The starting design was a 93-residue minibinder that rested its second and third helices against a bacterial pyridoxamine 5'-phosphate oxidase N-terminal domain-containing protein.

Starting binder: GLEQIARELLPVVKRIWPSVEDEEFREDNKVNVDVSAEVLQEAVDNPDDKKVMAGVRLAAKAVIGMAISIVEESGAGDEEDLAQLKKLLAMLN

Target: MFSDEVKSYVERSVLCWLATVDAEGWPNVSPKEIFTAYDDERLIIANVASPGSVRNLLRVERACVSFIDVFVQKGFKVRGRAQLVWASDPRYRELLTPLEDMAGGKFSINGIIEVWADEVEAILAPSYRFYPETTEGEQVEGAMVAYGVRPAQR

This is the structural model for those sequences.
Amino acid sequence: MFSDEVKSYVERSVLCWLATVDAEGWPNVSPKEIFTAYDDERLIIANVASPGSVRNLLRVERACVSFIDVFVQKGFKVRGRAQLVWASDPRYRELLTPLEDMAGGKFSINGIIEVWADEVEAILAPSYRFYPETTEGEQVEGAMVAYGVRPAQR
Amino acid sequence: GLEQIARELLPVVKRIWPSVEDEEFREDNKVNVDVSAEVLQEAVDNPDDKKVMAGVRLAAKAVIGMAISIVEESGAGDEEDLAQLKKLLAMLN
């Protein structure tokens, strides 16, 4: 399900954005800092302090996770079914290990959101579609101008 | 059903959760207990509301798993609590 390219964008993204819905269909979108691809079919996300996503997933197991390299302006969104995995679950330690490595002891992890991918869709800035000669270097340069930053120098 | 499970489970959780002294365990499970107990309480208060009741199975499973861990590992609660928790878990399956 996840190509090497999808996994690369998981690693490159500072945040993902987890979308969930309540029982009435109202969306919630929460940023998550600590997430990774556990394998070719699953994203795992550390829940640190967000009760809203948990409340939604107790009632509606559908989720969408988006992540983007904001300089390249490419990324992916993963739609699927989410499961809450708690400390009492025998699988918890296995899933927790990569998330703890990423957290470096900074946060208490309060459950794991395990997203089984049903669909993966590319996110592309429109310029890549409208102007086929558009390069990633051009998009990075434009984003650096927009953010007022430049590459660190030697 | 699910209403009766919520009615029986909620008092057990409210009795044993405050007795947990392990700060790391408490921090690791706080969101589970807070949100799941809230869902169970809503079910007890509104048993005819299908949207409220939709969350009860998962909330009950989450809380029962945590509660069994507390009784087995810390000795909070007793053998009667453990038997009741295991009975409730079987009813969910």

Helix 2 made most of the contacts. Binder V31 and V35 covered a patch around target P51 and V54, E38 and E42 paired with target R55 and R59, and E27, D28 and V31 formed hydrogen bonds around target S108 and N110. From helix 3, binder L58 met the target's own L58, and A62 leaned on target W86. All structures, and all judgments of whether binding rose, fell or held, were computed rather than measured. Each variant carried replacements in the parent, the best binder up to that point.

The first variant carried A59V in helix 3, where the alanine had only grazed target L58. There was reason to expect that A59V made binding much weaker. No reliable pose emerged, suggesting that a branched side chain had too little room here.

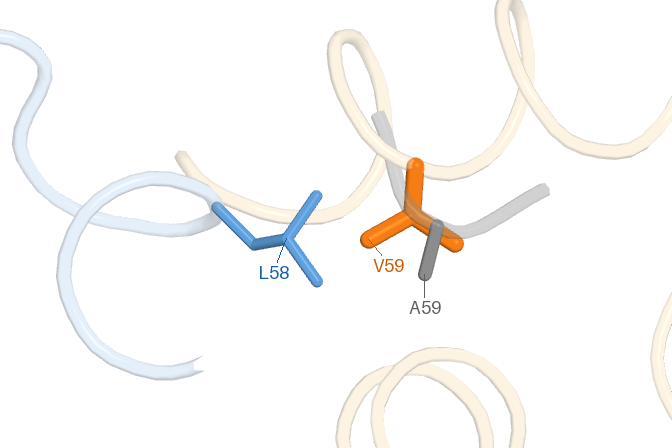
Binder A59V beside target L58, with the old side chain gray, the new one orange and the target blue. Only one of the repeated predictions is pictured each time, with dashes for its possible hydrogen bonds; a bond that most other predictions lack is treated as absent in the text.

V35A and E42A shortened two helix 2 side chains. The valine had rested on target P51, V54 and R55, and the glutamate had paired with target R59. Versus the parent, this variant was predicted to be the weaker binder. It could not be placed with confidence, and the loss of nonpolar bulk, of charge pairing or of both could have been responsible.

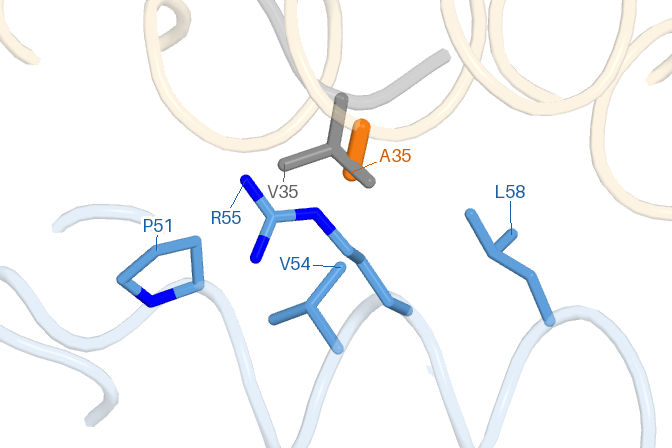
Binder V35A with target P51, V54, R55 and L58.

A62G removed the helix 3 methyl group that lay against target W86. In this binder, A62G greatly boosted predicted binding, and the variant became the parent. Glycine hardly touched the tryptophan, but binder S36 now reached it, V31 met target P51, and E42 added a salt bridge to target R55. Binder D28 lost its hydrogen bond to target S108. The methyl had perhaps acted as a spacer, keeping helix 2 from settling onto the surface.

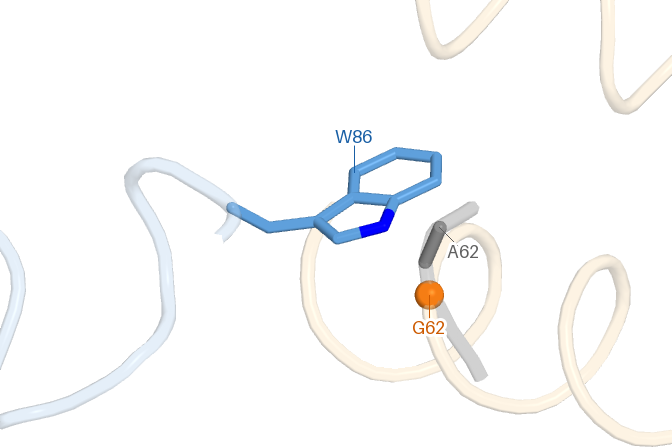
Binder A62G beside target W86.

Next, G62A was combined with V63I, at neighboring positions that both brushed target W86. Introduced into the parent, the pair produced a large loss in computed binding. A62 pressed on the tryptophan again, I63 found no lasting partner, and the contacts gained with glycine disappeared. This reversal fitted the spacer explanation, although the isoleucine may have contributed.

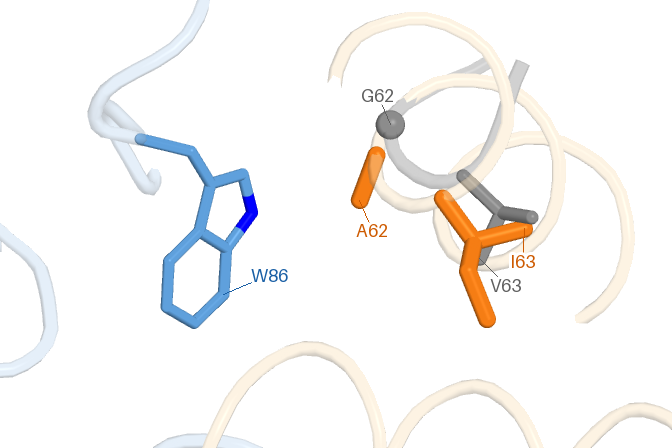
Binder G62A and V63I with target W86.

L58F put an aromatic ring in helix 3 where the binder's leucine had lain against target L58 and E61. With L58F, affinity was expected to decrease. Phenylalanine kept the contact with target L58 but lost that with E61, so a flat ring probably matched this surface less well than a branched aliphatic chain.

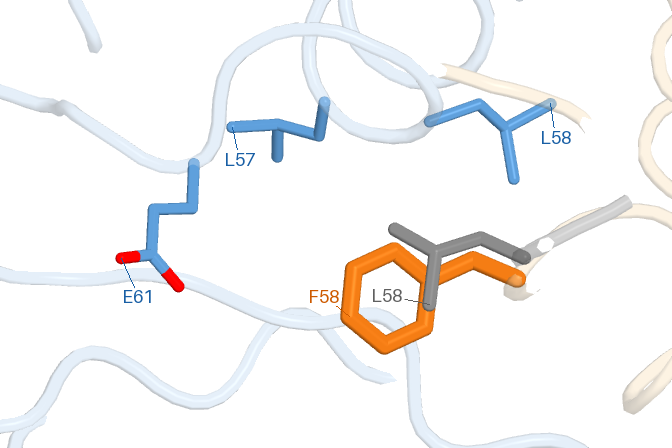
Binder L58F with target L57, L58 and E61.

G55S added a small side chain in helix 3, where glycine had skimmed target L58 and R59. Note on G55S: predicted binding went up, and the replacement was kept. Serine rested on target L58, binder D28 regained target S108, and the backbones of binder K30 and V31 bonded to target N110, while E42 lost its pairing with target R59. Serine may have filled a small gap or steadied the helix, being less flexible than glycine.

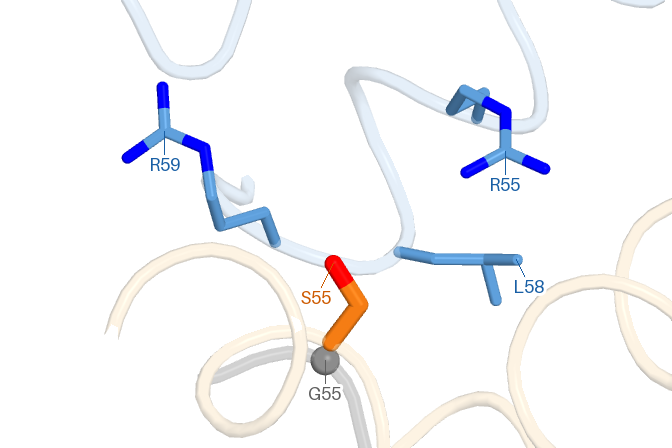
Binder G55S with target R55, L58 and R59.

V31I and L58Y enlarged a residue on each contacting helix. The valine had touched target P51 and N110, bonding to the latter through its backbone, and the leucine had touched target L58 and E61. There was reason to expect that together they made binding much weaker. Isoleucine reached target A49 but lost the backbone bond, and tyrosine gave up target E61 while bonding to the backbone of target L84. Binder K30 also let go of target N110. The new contacts apparently did not repay the disruption, though neither replacement was tested alone.

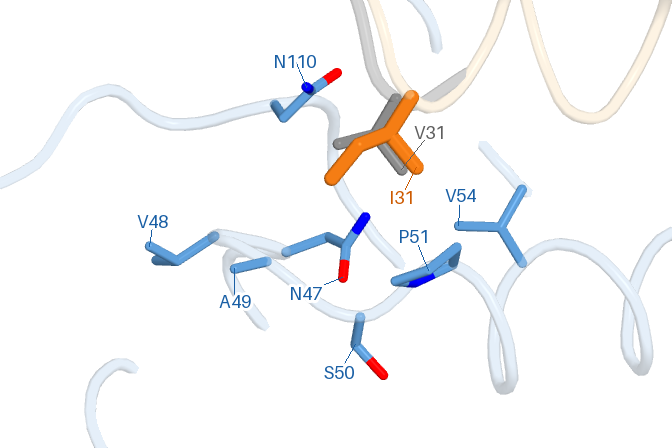
Binder V31I with target N47, V48, A49, S50, P51, V54 and N110.

E38A removed the acid that paired with target R55, and L58K put a charge where leucine had met target L58 and E61. Versus the parent, this variant was modelled as the weaker binder. Alanine had no steady partner, lysine kept only target L58, and hydrogen bonds to target S108 and N110 were lost. A more positive binder may have been ill suited to this arginine-bearing surface, but the two effects could not be separated.

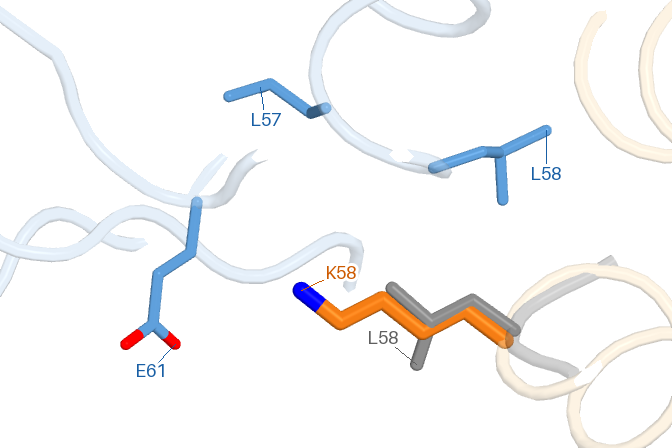
Binder L58K with target L57, L58 and E61.

D28N neutralized the helix 2 aspartate that bonded to target S108. In this binder, D28N did not appreciably alter predicted binding, and the parent was retained. Asparagine kept the bond, and the backbone of binder N29 gained one to target N110. The position seemed to need hydrogen bonding more than charge.

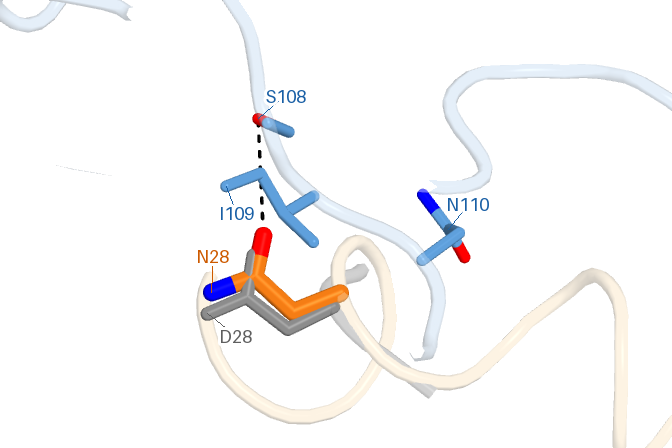
Binder D28N with target S108, I109 and N110.

I68M changed a helix 3 residue that had no lasting contact with the target. Introduced into the parent, I68M produced a loss in predicted binding. Methionine made no steady contact either, yet helix 2 lost hydrogen bonds to target S108 and N110, binder D28 turned to target Y92, and binder E24 approached the like-charged target E100. Nothing at the replaced site explained these distant changes.

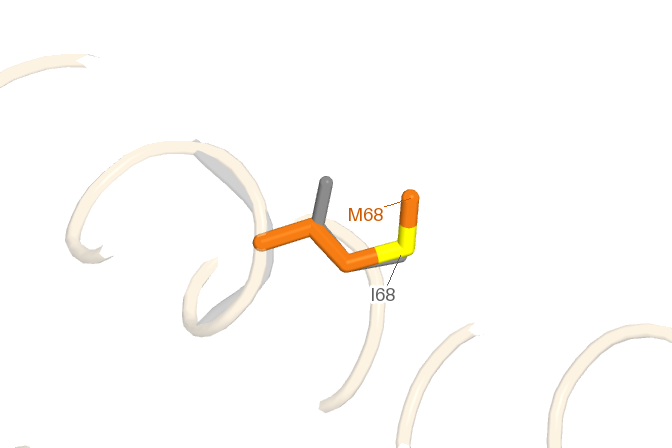
Binder I68M, with no target residue near enough to be drawn.

A59S and G62A came together in helix 3, where the alanine had rested on target L58 and the glycine had grazed target W86 and S88. With this pair, affinity was expected to decrease sharply. The pose shifted, with S59 bonding to the backbone of target L58 and A62 touching and bonding to target W86. Binder E27, K30 and V31 lost their backbone bonds to target N110, although D28 gained one. Alanine at 62 was again a suspect, but the serine's share was unknown.

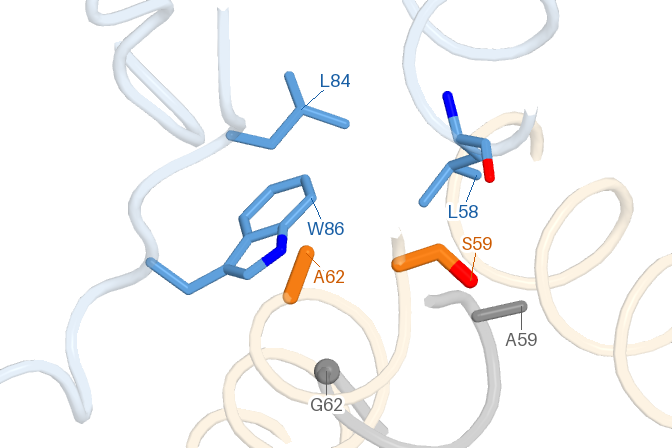
Binder G62A and A59S with target L58, L84 and W86.

P18A replaced a helix 1 proline with no steady target contact, and N29Q lengthened a helix 2 residue that only brushed target A87 and N110. Note on P18A with N29Q: computed binding went up, and both were carried forward. In a shifted pose, Q29 lay against target N110 and bonded to it, while binder N32 bonded to target N47 and the backbone of N110. Binder D28 took over backbone bonding to target N110 from E27, K30 and V31. Glutamine's reach was a plausible cause, but A18, though still without a partner, could have helped by changing helix 1.

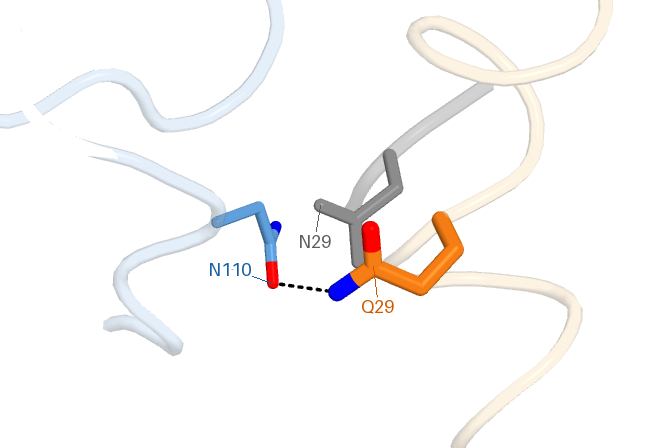
Binder N29Q beside target N110, with the old binder laid onto the new pose.

D28N was then paired with K50P. The aspartate had bonded to target S108 and, through its backbone, N110, while the helix 3 lysine had no regular partner. There was reason to expect that the pair made binding neither stronger nor weaker, and it was not kept. N28 preserved these bonds and also nestled against target S108, again suggesting that the charge was dispensable. Proline stayed out of the interface and appeared to be tolerated.

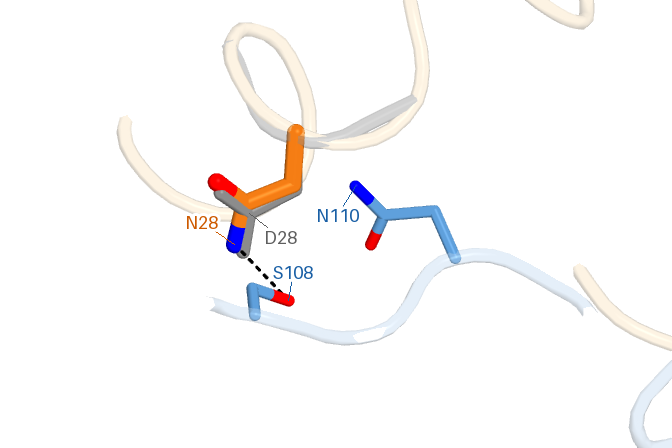
Binder D28N with target S108 and N110.

E38D shortened the helix 2 acid that formed a salt bridge with target R55. Versus the parent, E38D was predicted to give an about equally good binder, so the parent stood. Aspartate scarcely reached the arginine, which implied that this salt bridge contributed little, though a nearby negative charge might still have mattered.

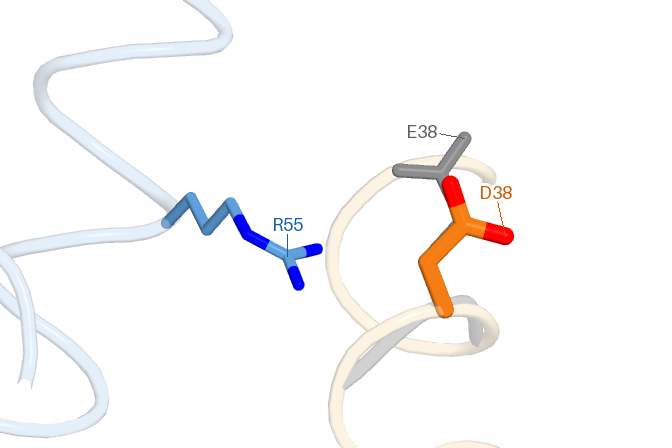
Binder E38D beside target R55.

N32L and S55D followed. The asparagine had bonded to target N47 and N110 while resting on W86, and the serine had lain against target R59. In this binder, the pair greatly reduced predicted binding. No dependable pose was found. Leucine could not supply the amide's hydrogen bonds, and aspartate may have been costly to bury even near an arginine; either could have accounted for the result.

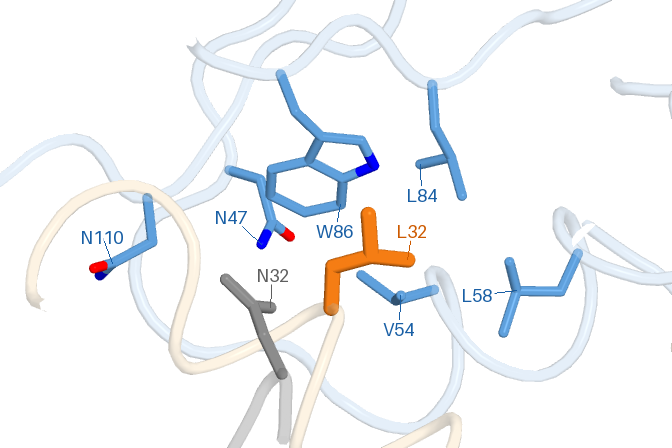
Binder N32L with target N47, V54, L58, L84, W86 and N110.

Q29K replaced the glutamine that both lay against and bonded to target N110. Introduced into the parent, Q29K produced essentially no net change in modelled binding and was not adopted. Lysine lost the close packing but kept a hydrogen bond, so another long donor seemed sufficient.

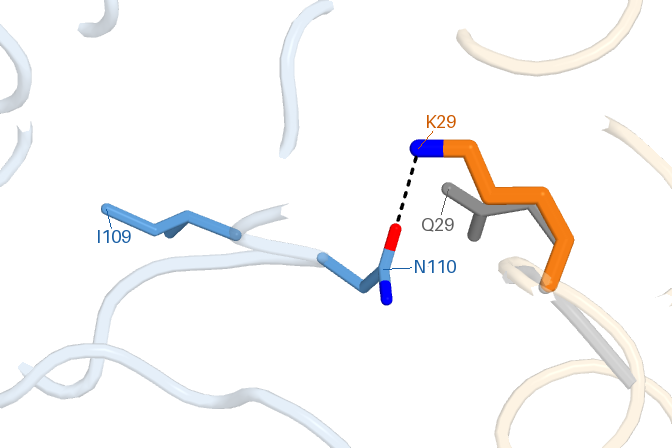
Binder Q29K with target I109 and N110.

Q29E and V63E placed acids where glutamine had bonded to target N110 and valine had come to rest on target L58. With these replacements, affinity was expected to decrease steeply. The variant had no trustworthy placement. A charge against the target's leucine was a likely liability, as was the loss of a side-chain donor at binder position 29, but neither was isolated.

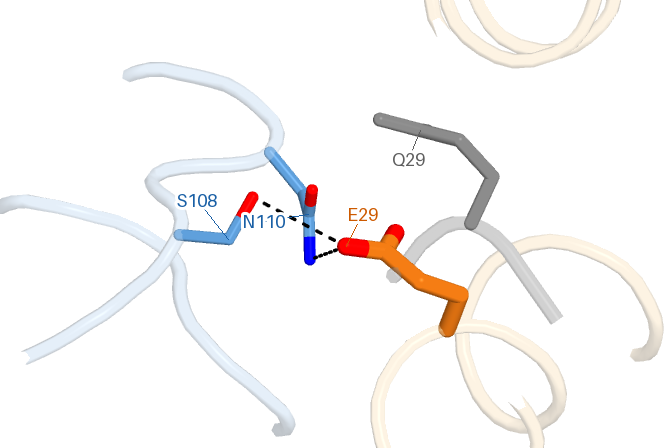
Binder Q29E with target S108 and N110.

The best design overall carried P18A, N29Q, G55S and A62G. It was predicted to bind far better than the starting design, with a confidently modelled interface.

Final binder: GLEQIARELLPVVKRIWASVEDEEFREDQKVNVDVSAEVLQEAVDNPDDKKVMASVRLAAKGVIGMAISIVEESGAGDEEDLAQLKKLLAMLN

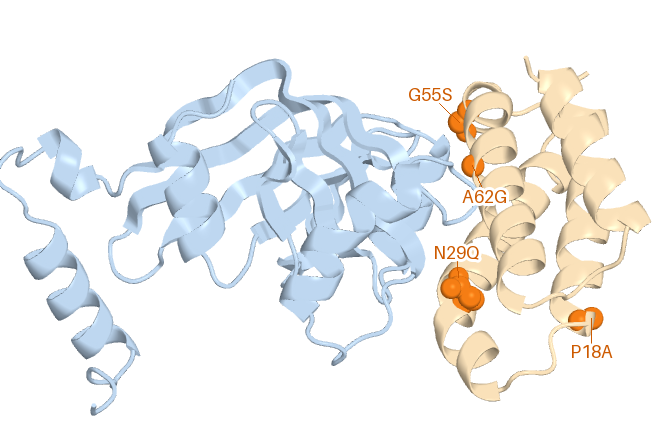
The final complex, with the target pale blue, the binder pale orange and the side chains that differ from the start as orange spheres.

For this target, the predictions favored compact nonpolar side chains over the helix running from target P51 to R59, supplied by binder V31, V35, V39, L58, A59 and V63. They also favored small residues where helix 3 came close. The clearest preferences, each from a single replacement, were glycine over alanine at binder 62 opposite target W86, alanine over valine at 59, serine over glycine at 55, and leucine over phenylalanine at 58. Isoleucine was preferred to methionine at binder 68, which finally lay against target S88, for reasons that remained unclear.

Around target N47, S108 and N110, the favored binders offered hydrogen bonds: aspartate or asparagine at 28, glutamine or lysine at 29, and asparagine at 32. Acids at binder 38 and 42 faced target R55 and R59, although 38 could be shortened without evident cost. The predictions argued against extra bulk at binder 59 and 62 and rings at 58. Less certainly, since the evidence came from paired replacements, they also argued against charges at 55, 58 or 63, an acid at 29, leucine at 32, and trimming helix 2's contact residues to alanine.